# Tuning an antibody against an HxlR-family regulator

The target is an HxlR-family DNA-binding transcriptional regulator from Halobacteria, possibly just one domain of it. The binder is an antibody Fv.

Target sequence: MTDQIDPPDLPDLSAGLSREQATALRESFDPEQQERIRTTVADLLDLLGKRHAMAVLSAFAFAEGSLRFSDLESDLDIAPNTLSTRLGELTEAGLLDREAYDEVPPRVEYTPTAKARSLFPVFAHLHHWAIEHEL

Starting design: VH: EVKLVESGGGLVKPGGSLKLSCAASGFTVSDARMSWVRQTADKRLEWVASIHSWGFISYSGSVKGRFTISRDIARNILYLQMSSLRSEDTAMYYCARYRGTGFGIAHWGQGTLVTVSS VL: DVVVTQTPLSLPVSLGDQASISCRSSEVILGFFGLKTLEWYLQKPGQSPKLLIYKISKRFPGVPDRFSGSGSGTDFTLKISRVEAEDLGVYYCFDSGLPLAKFGGGTKLEIK

Backbone model:
């Protein structure tokens, strides 16, 4: 049971957190939960920091549902091997569902999970921040 | 077949309010990226507001704080609530649906005319 | 604020001419995390606008191959290799990216 912890109920983050809300949220976790959360954030940043990872996942924020490999390849101008690797990593992380259909030729589609859709507001905020600031 | 039908336009005095509706069929409004786009008499097109399937909303600077985009998912309607109307808000208002991949406005309604005049 | 400028505002042509329309943004059009968001629309008299080109250079289904889009950074071009009567109307470029979307001011393509 050490690798899977049910998170506590989280506040609605659409409006941001007050200092007091942030402190209360942090204090609601025991040390083992805090370490797991810290590790998850670090792993997410490593995953999304890979070349084209953000672009691939962000394409689903615009789509009505699933995207085919060919949609992503043409939209992002990404080498097929790189795209295949990123999609595999995002799928393994539980951010995408992969569905293969028995057609000739076979059709493969990717759909964002609820876990991935919960990240879309974060992407919007990062993009907004980058408009206003430089590094 | 995708169809968008705007309604609710009309004549309104400066400072007034008006609510536009876009009845959608052939798709579910909560699945789509949608916008309101307006056209003034000089034929300029102006993006007004957008809503994404996941609920992200954005407004042009000219309407921010005065207009509210929203959806009624049960009735499959996109709304634009307009308040504090000004003469420069006079335009034909189009409902717009993007392509299924999310880029390019593939479907436009026929528009509803809003006239803001004393 | 981002300003999107189209030139020319009016483009008189003879049928069969090549036409070229420029769209220039005051800032680099990056799109949302590298997603291409520059589009071209044609509005014929009495009609709603219609999509011609999306993602800078991709023709919407049914658009003739005499239409081509190109560009990068701040500068984008729509070309019509041989103008036909059905091509007359007002052309708009559009950046549909987050968080701000902007149309160009329009270019009227008309007969000399």
């Amino acid at each position: 049971m050490t690798d899977q912890i049910d998170p506590p109920d989280l506040p609605d983050l659409s409006a941001g957190l007050s200092r007091e809300q942030a402190t209360a949220l942090r204090e609601s976790f025991d040390p083992e939960q805090q370490e797991r959360i810290r590790t998850t954030v670090a792993d997410l940043l490593d995953l999304l920091g890979k070349r084209h990872a953000m672009a691939v996942l962000s394409a689903f924020a615009f789509a009505e549902g699933s995207l085919r490999f060919s949609d992503l390849e043409s939209d992002l101008d990404i080498a097929p091997n790189t795209l295949s690797t990123r999609l595999g990593e995002l799928t393994e992380a539980g951010l995408l569902d992969r569905e293969a259909y028995d057609e000739v030729p076979p059709r493969v589609e990717y759909t964002p999970t609820a876990k991935a859709r919960s990240l879309f507001p974060v992407f919007a905020h990062l993009h907004h921040w980058a408009i206003e600031h430089e590094l | 077949e995708v169809k968008l039908v705007e309604s609710g336009g009309g004549l309104v005095k400066p400072g007034g309010s008006l609510k536009l509706s876009c009845a959608a069929s052939g798709f579910t409004v909560s699945d789509a990226r949608m916008s309101w786009v307006r056209q003034t008499a000089d034929k300029r097109l102006e993006w007004v507001a957008s809503i994404h399937s996941w609920g992200f909303i954005s407004y042009s600077g000219s309407v921010k704080g005065r207009f509210t985009i929203s959806r009624d998912i049960a009735r499959n309607i996109l709304y634009l609530q307009m308040s504090s109307l000004r003469s420069e808000d006079t335009a034909m208002y189009y409902c717009a649906r993007y392509r299924g991949t999310g880029f390019g406005i593939a479907h436009w309604g026929q528009g509803t005319l809003v006239t803001v005049s004393s | 604020d981002v300003v999107v400028t189209q030139t020319p505002l009016s483009l008189p042509v003879s049928l069969g001419d090549q036409a070229s329309i420029s769209c220039r943004s005051s800032e680099v059009i990056l799109g949302f995390f590298g997603l291409k968001t520059l589009e071209w629309y044609l509005q014929k008299p009495g009609q709603s606008p219609k999509l011609l080109i999306y993602k800078i250079s991709k023709r919407f289904p049914g658009v003739p191959d005499r239409f081509s889009g190109s560009g990068s950074g701040t500068d984008f071009t729509l070309k019509i290799s041989r103008v036909e009567a059905e091509d007359l109307g007002v052309y708009y470029c559009f950046d549909s990216g987050l968080p701000l979307a902007k149309f160009g001011g329009g270019t009227k393509l008309e007969i000399k």

The starting design surrounds target F62 with heavy-chain R33, H52 and F103 and light-chain F32, L35 and L98. The light chain also covers the helical surface around target S58, F123 and H127. Salt bridges join heavy-chain R97 to target E64 and light-chain K55 to target D75.

Numbering runs sequentially along each chain. All structures and binding changes here are computed, and none has been checked by measurement.

## Round 1: heavy-chain H52Y + W54N + T101V + light-chain F32V

Can these contacts be reshaped together? Heavy-chain H52 and W54 hydrogen-bond to the target's A61 backbone, and T101 meets target L67 and D71. Light-chain F32 spans target S58, F62, F123, A124 and H127.

Result: The variant ranks far lower, with no reliable placement. Shrinking two well-connected aromatics may cost too much buried surface.

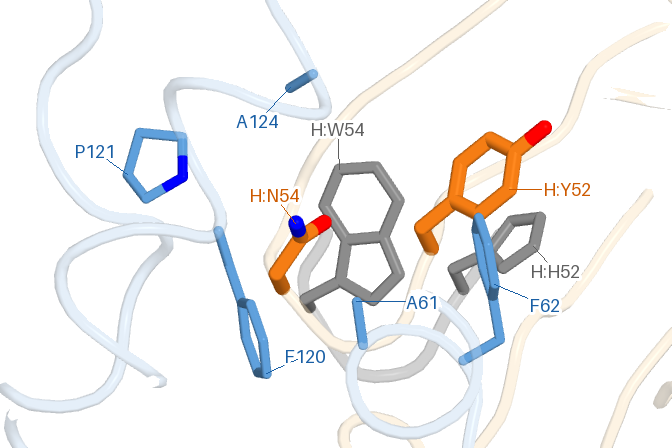
Heavy-chain W54N + H52Y near target A61, F62 and F120, with old side chains gray, new ones orange and target residues blue. Dashes in these pictures mark polar contacts in a single prediction; the description keeps to bonds found in a majority of the models.

## Round 2: heavy-chain S53M + T101S + light-chain G31N + F33Y

What about mostly larger side chains? Heavy-chain S53 grazes target A63, and T101 contacts L67 and D71. Light-chain G31 brushes target H127, while F33 lies against M54, S58, F123 and H127.

Result: The calculation strongly disfavors the set. Its geometry is uncertain, leaving the cause unclear.

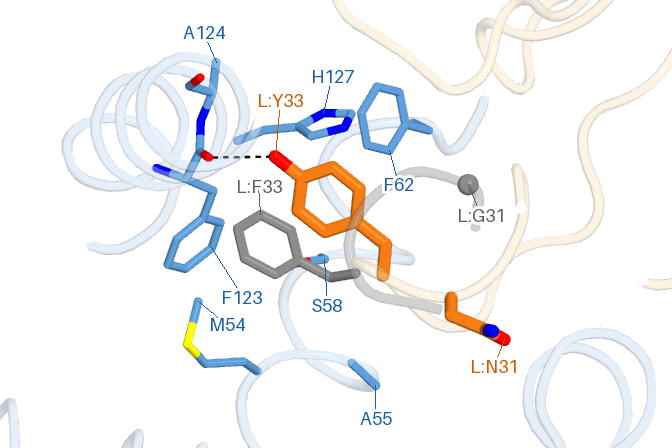
Light-chain F33Y + G31N beside target M54, F123 and H127.

## Round 3: heavy-chain D31E + F56E + F103Y + light-chain L35F

Does target F62 suit bulkier neighbors? Heavy-chain F103 and light-chain L35 both touch it. Further out, heavy-chain D31 skims target A63 and E64, and F56 rests on A124.

Result: The modelled interaction gets much weaker, and no dependable complex emerges. Crowding around target F62 is one possibility.

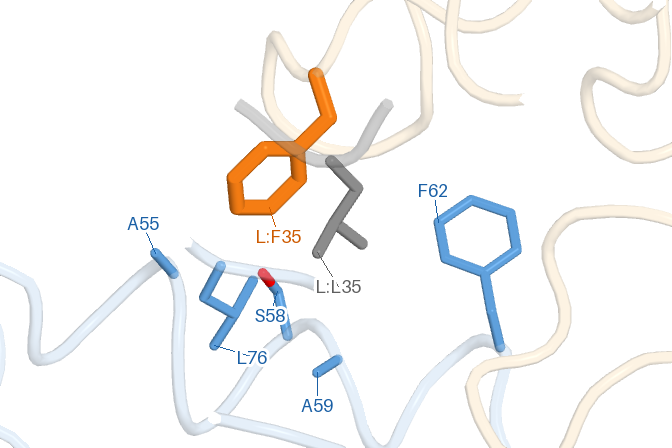
Light-chain L35F among target S58, A59, F62 and L76.

## Round 4: heavy-chain R33W + F56G + S58E + light-chain P99F

What happens when aromatics are redistributed? Heavy-chain R33 contacts target F62, F56 contacts A124, and S58 has no lasting partner. Light-chain P99 touches target I131.

Result: This design ranks higher and becomes the current lead, carrying all four mutations forward.

Heavy-chain W33 keeps the target F62 contact, G56 only brushes target L10, E58 stays clear, and A32 loses its packing with target E64. Light-chain F99 reaches target H127, H128 and I131, and L100 joins it on I131. The new rings plausibly bury more surface, though this round cannot divide the credit.

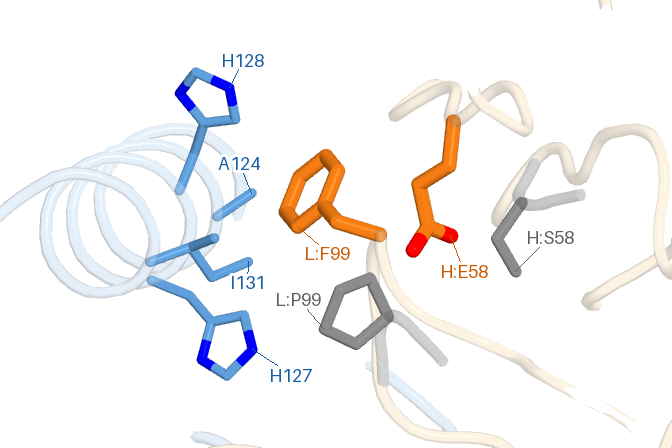
Light-chain P99F + heavy-chain S58E, with target H127, H128 and I131.

## Round 5: heavy-chain G55H + T101I + F103Y + light-chain G31N

Is there room to grow? Heavy-chain G55 skims target P8 and D9, T101 contacts L67, and F103 contacts F62. Light-chain G31 grazes target H127.

Result: The variant is expected to be a much weaker binder and lacks a convincing placement. Replacing glycines might strain the loops.

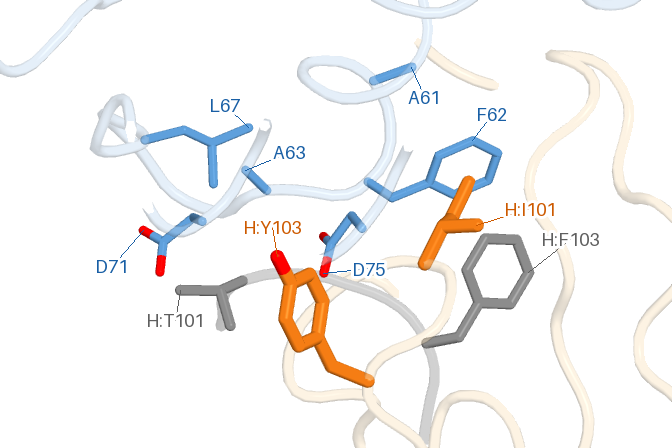
Heavy-chain T101I + F103Y laid onto the earlier design's pose, near target F62 and L67.

## Round 6: heavy-chain W33Y + R97H + T101I + light-chain L98M

Can histidine stand in for arginine? Heavy-chain R97 pairs with target E64, and T101 touches L67. Heavy-chain W33 and light-chain L98 both meet target F62.

Result: The set ranks far lower, its orientation unresolved. Mostly neutral histidine would probably give up the salt bridge, though the other mutations may contribute.

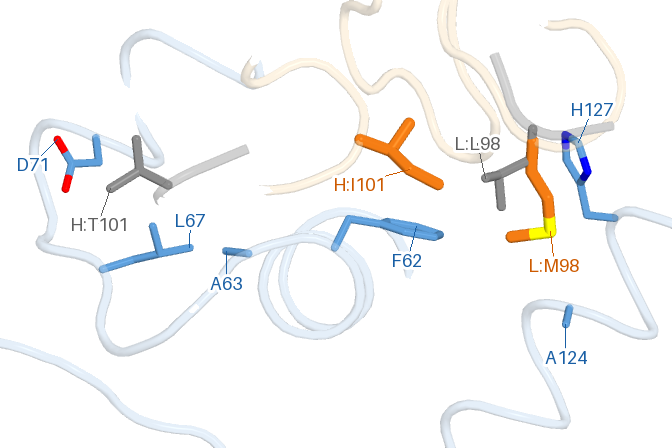
Light-chain L98M + heavy-chain T101I, with target F62, L67 and H127.

## Round 7: heavy-chain T101W

Would a large ring suit the spot where heavy-chain T101 rests against target L67?

Result: Tryptophan is strongly disfavored by the calculation, and no trustworthy pose is found. It may not fit here, although the smaller replacements, always accompanied by other mutations, also ranked far lower.

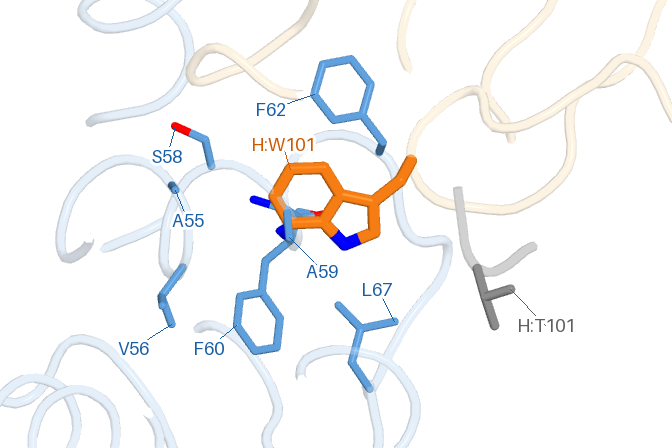
Heavy-chain T101W laid onto the earlier design's pose, near target A59, F62 and L67.

## Round 8: heavy-chain S53K + G56D + G100A + light-chain L98R

How does added charge fare? Heavy-chain S53 brushes target A61 and A63, G56 grazes L10, and G100 shares a backbone hydrogen bond with E64. Light-chain L98 contacts target F62.

Result: The modelled interaction becomes far weaker, without a settled pose. Burying new charges or disturbing the backbone bond could be responsible.

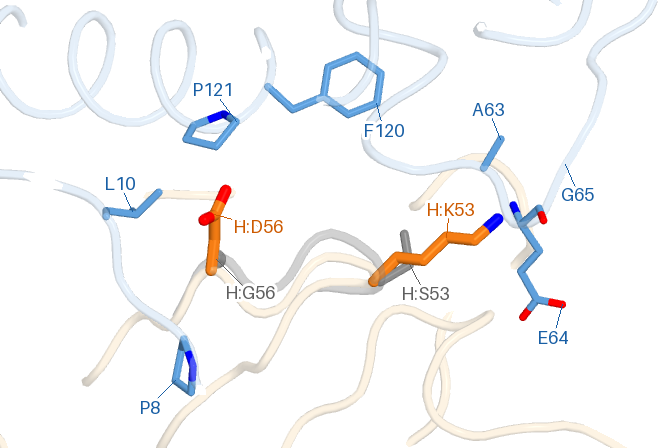
Heavy-chain S53K + G56D laid onto the earlier design's pose, near target L10, A63 and E64.

## Round 9: heavy-chain F103L + light-chain F33H + K55R + L98Y

Are related side chains interchangeable? Heavy-chain F103 and light-chain L98 flank target F62. Light-chain F33 covers target M54, S58 and F123, and K55 pairs with D75.

Result: Together they rank far lower, with no credible placement. Polar histidine may suit that largely nonpolar patch poorly, but its effect is not isolated.

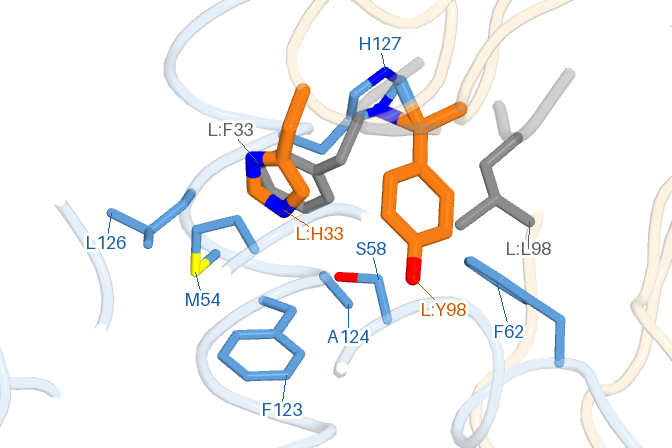
Light-chain F33H + L98Y near target M54, F62 and F123.

## Round 10: heavy-chain W33R

What if heavy-chain W33, which lies against target F62, reverts to arginine?

Result: The reversion is expected to be a weaker binder. Arginine still touches target F62, and contacts return between heavy-chain A32 and target E64, heavy-chain T101 and target D71, and light-chain L35 and target S58. Tryptophan is preferred even so, probably because its broad, uncharged ring better matches a phenylalanine.

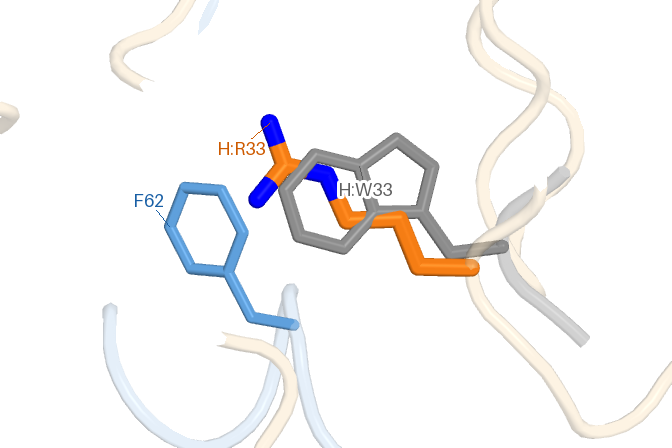
Heavy-chain W33R beside target F62.

## Round 11: heavy-chain G102I

Heavy-chain G102 only just reaches target F62. What does a branched side chain do here?

Result: It ranks lower. Heavy-chain I102 contacts target D75 and A32 regains E64, but light-chain F32 loses target A124 and L98 loses F62. The added bulk seems to shift the antibody, trading nonpolar contacts for a poorly matched acidic neighbor.

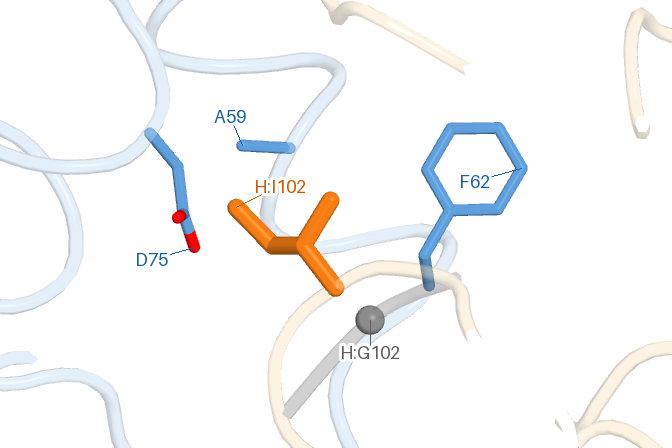
Heavy-chain G102I with target A59, F62 and D75.

## Round 12: heavy-chain A32Y + light-chain F33I + K36N + K55Q

Can neutral amides replace lysines? Light-chain K36 and K55 form salt bridges with target D77 and D75, and F33 covers M54, S58 and F123. Heavy-chain A32 skims target E64.

Result: The calculation heavily disfavors the combination and cannot place it reliably. Lost charge pairing is a plausible contributor.

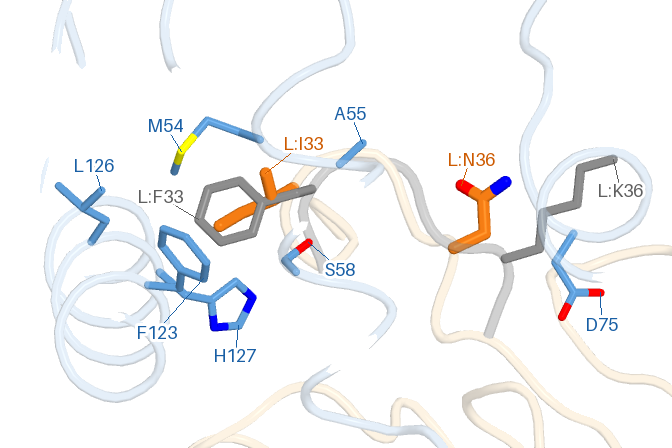
Light-chain F33I + K36N near target M54, D75 and F123.

## Round 13: light-chain G97N

Light-chain G97 has no consistent contact with the target. What does an amide side chain change?

Result: The modelled interaction gets stronger, and G97N joins the current lead. Light-chain N97 hydrogen-bonds to target H127. Its neighbor L98 leaves target F62 for A124 and regains a backbone hydrogen bond to H127. Asparagine can donate or accept hydrogen bonds, so it likely helps anchor this loop on the histidine.

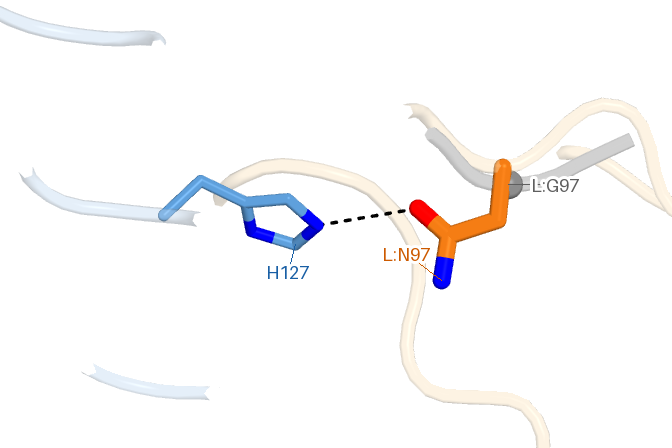
Light-chain G97N beside target H127.

## Round 14: heavy-chain G102R

Heavy-chain G102 now brushes target F62 and A63. Does a long, charged side chain suit it?

Result: Arginine ranks far lower and leaves the pose uncertain. With isoleucine also disfavored, this position probably needs glycine's small size or flexibility.

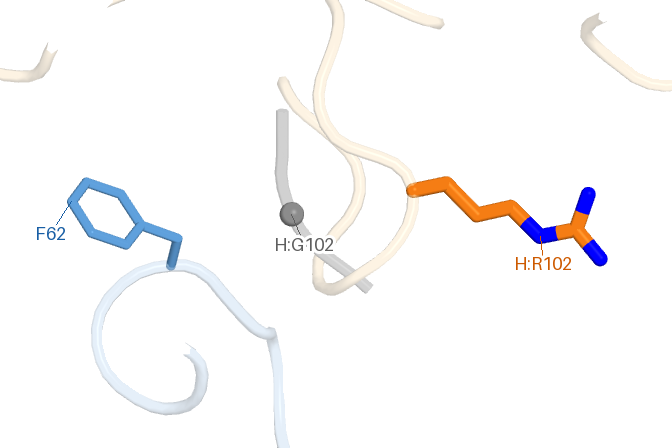
Heavy-chain G102R laid onto the earlier design's pose, beside target F62.

## Round 15: heavy-chain G102R + light-chain F32Y + N97F + L98I

Does that arginine behave differently in company? Heavy-chain G102 skims target F62 and A63. Light-chain F32 reaches from target F62 to H127, while N97 and L98 hydrogen-bond to H127.

Result: A much weaker binder is predicted, with no clear placement. G102R alone could account for that, and phenylalanine cannot make asparagine's side-chain hydrogen bond.

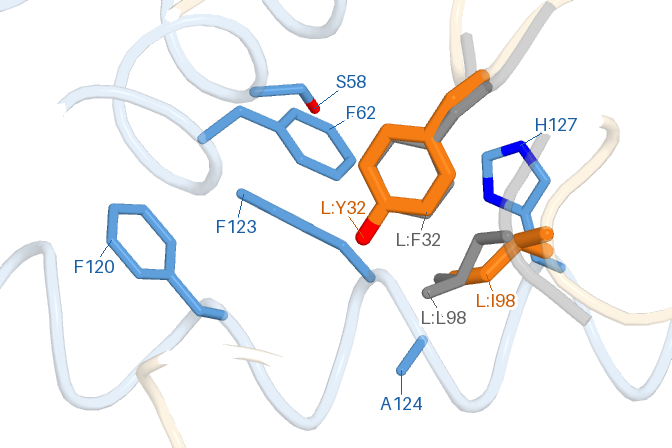
Light-chain F32Y + L98I near target F62, A124 and H127.

## Round 16: heavy-chain G102D + light-chain L30V + F33L + F99W

What about resizing the light chain's rings? Its F33 covers target M54, S58, F123 and H127, F99 meets A124, H127, H128 and I131, and L30 has no regular partner. Heavy-chain G102 grazes target F62 and A63.

Result: The set is strongly disfavored, and its modelled geometry is unreliable. Losing heavy-chain G102 again is a suspect, so the ring swaps cannot be judged separately.

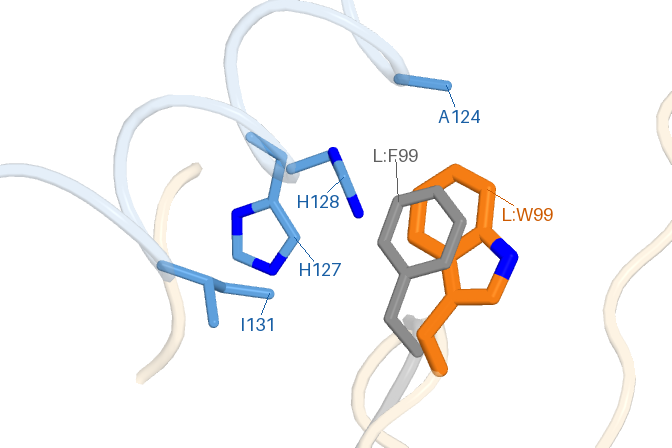
Light-chain F99W laid onto the earlier design's pose, near target H127, H128 and I131.

## Round 17: light-chain F32E

Can an acid replace light-chain F32, which touches target S58, F62, F123, A124 and H127?

Result: The modelled interaction gets far weaker. Glutamate merely brushes target H127 and A130. The ring apparently bridges two helices across a largely nonpolar surface, where a carboxylate would be costly to bury.

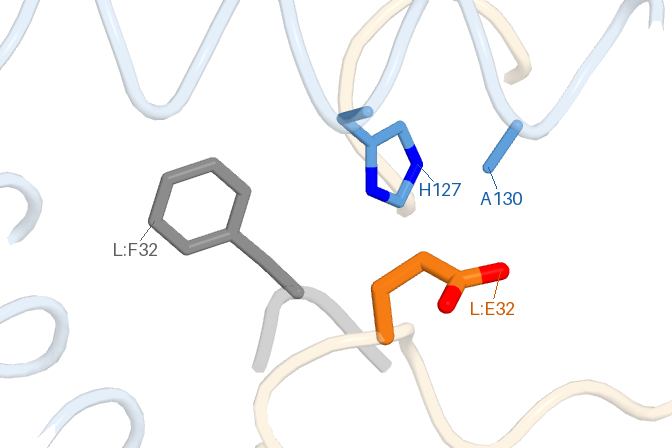
Light-chain F32E near target H127 and A130, with the old binder laid onto the new pose.

## The final design

The best design comes from round 13 and carries heavy-chain R33W + F56G + S58E + light-chain G97N + P99F. It ranks far higher than the start, and its predicted interface is moderately confident.

Final design: VH: EVKLVESGGGLVKPGGSLKLSCAASGFTVSDAWMSWVRQTADKRLEWVASIHSWGGIEYSGSVKGRFTISRDIARNILYLQMSSLRSEDTAMYYCARYRGTGFGIAHWGQGTLVTVSS VL: DVVVTQTPLSLPVSLGDQASISCRSSEVILGFFGLKTLEWYLQKPGQSPKLLIYKISKRFPGVPDRFSGSGSGTDFTLKISRVEAEDLGVYYCFDSNLFLAKFGGGTKLEIK

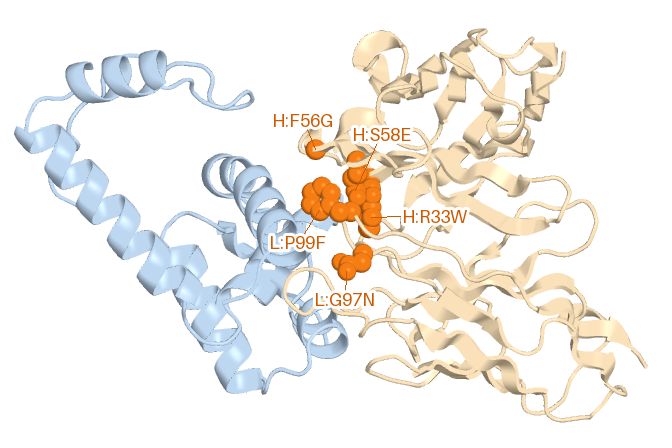
The final complex, with the target pale blue, the binder pale orange and side chains that differ from the start as orange spheres.

## What this target wants

The predictions favor aromatic cover around target F62. Single mutations support tryptophan at heavy-chain 33 and phenylalanine at light-chain 32. At target H127, they favor a hydrogen-bonding asparagine at light-chain 97.

Other features persist in the best model without being tested alone. Heavy-chain W54 and F103 and light-chain F33, L35, L98 and F99 supply nonpolar packing. Positive side chains at heavy-chain 97 and light-chain 55 and 36 pair with target E64, D75 and D77, respectively.

The calculations prefer a compact heavy-chain CDR3 tip, with threonine at 101, glycine at 102 and the G100 backbone bonded to target E64. They argue against tryptophan at heavy-chain 101, bulk at heavy-chain 102, and charged replacements for the rings at heavy-chain 33 and light-chain 32.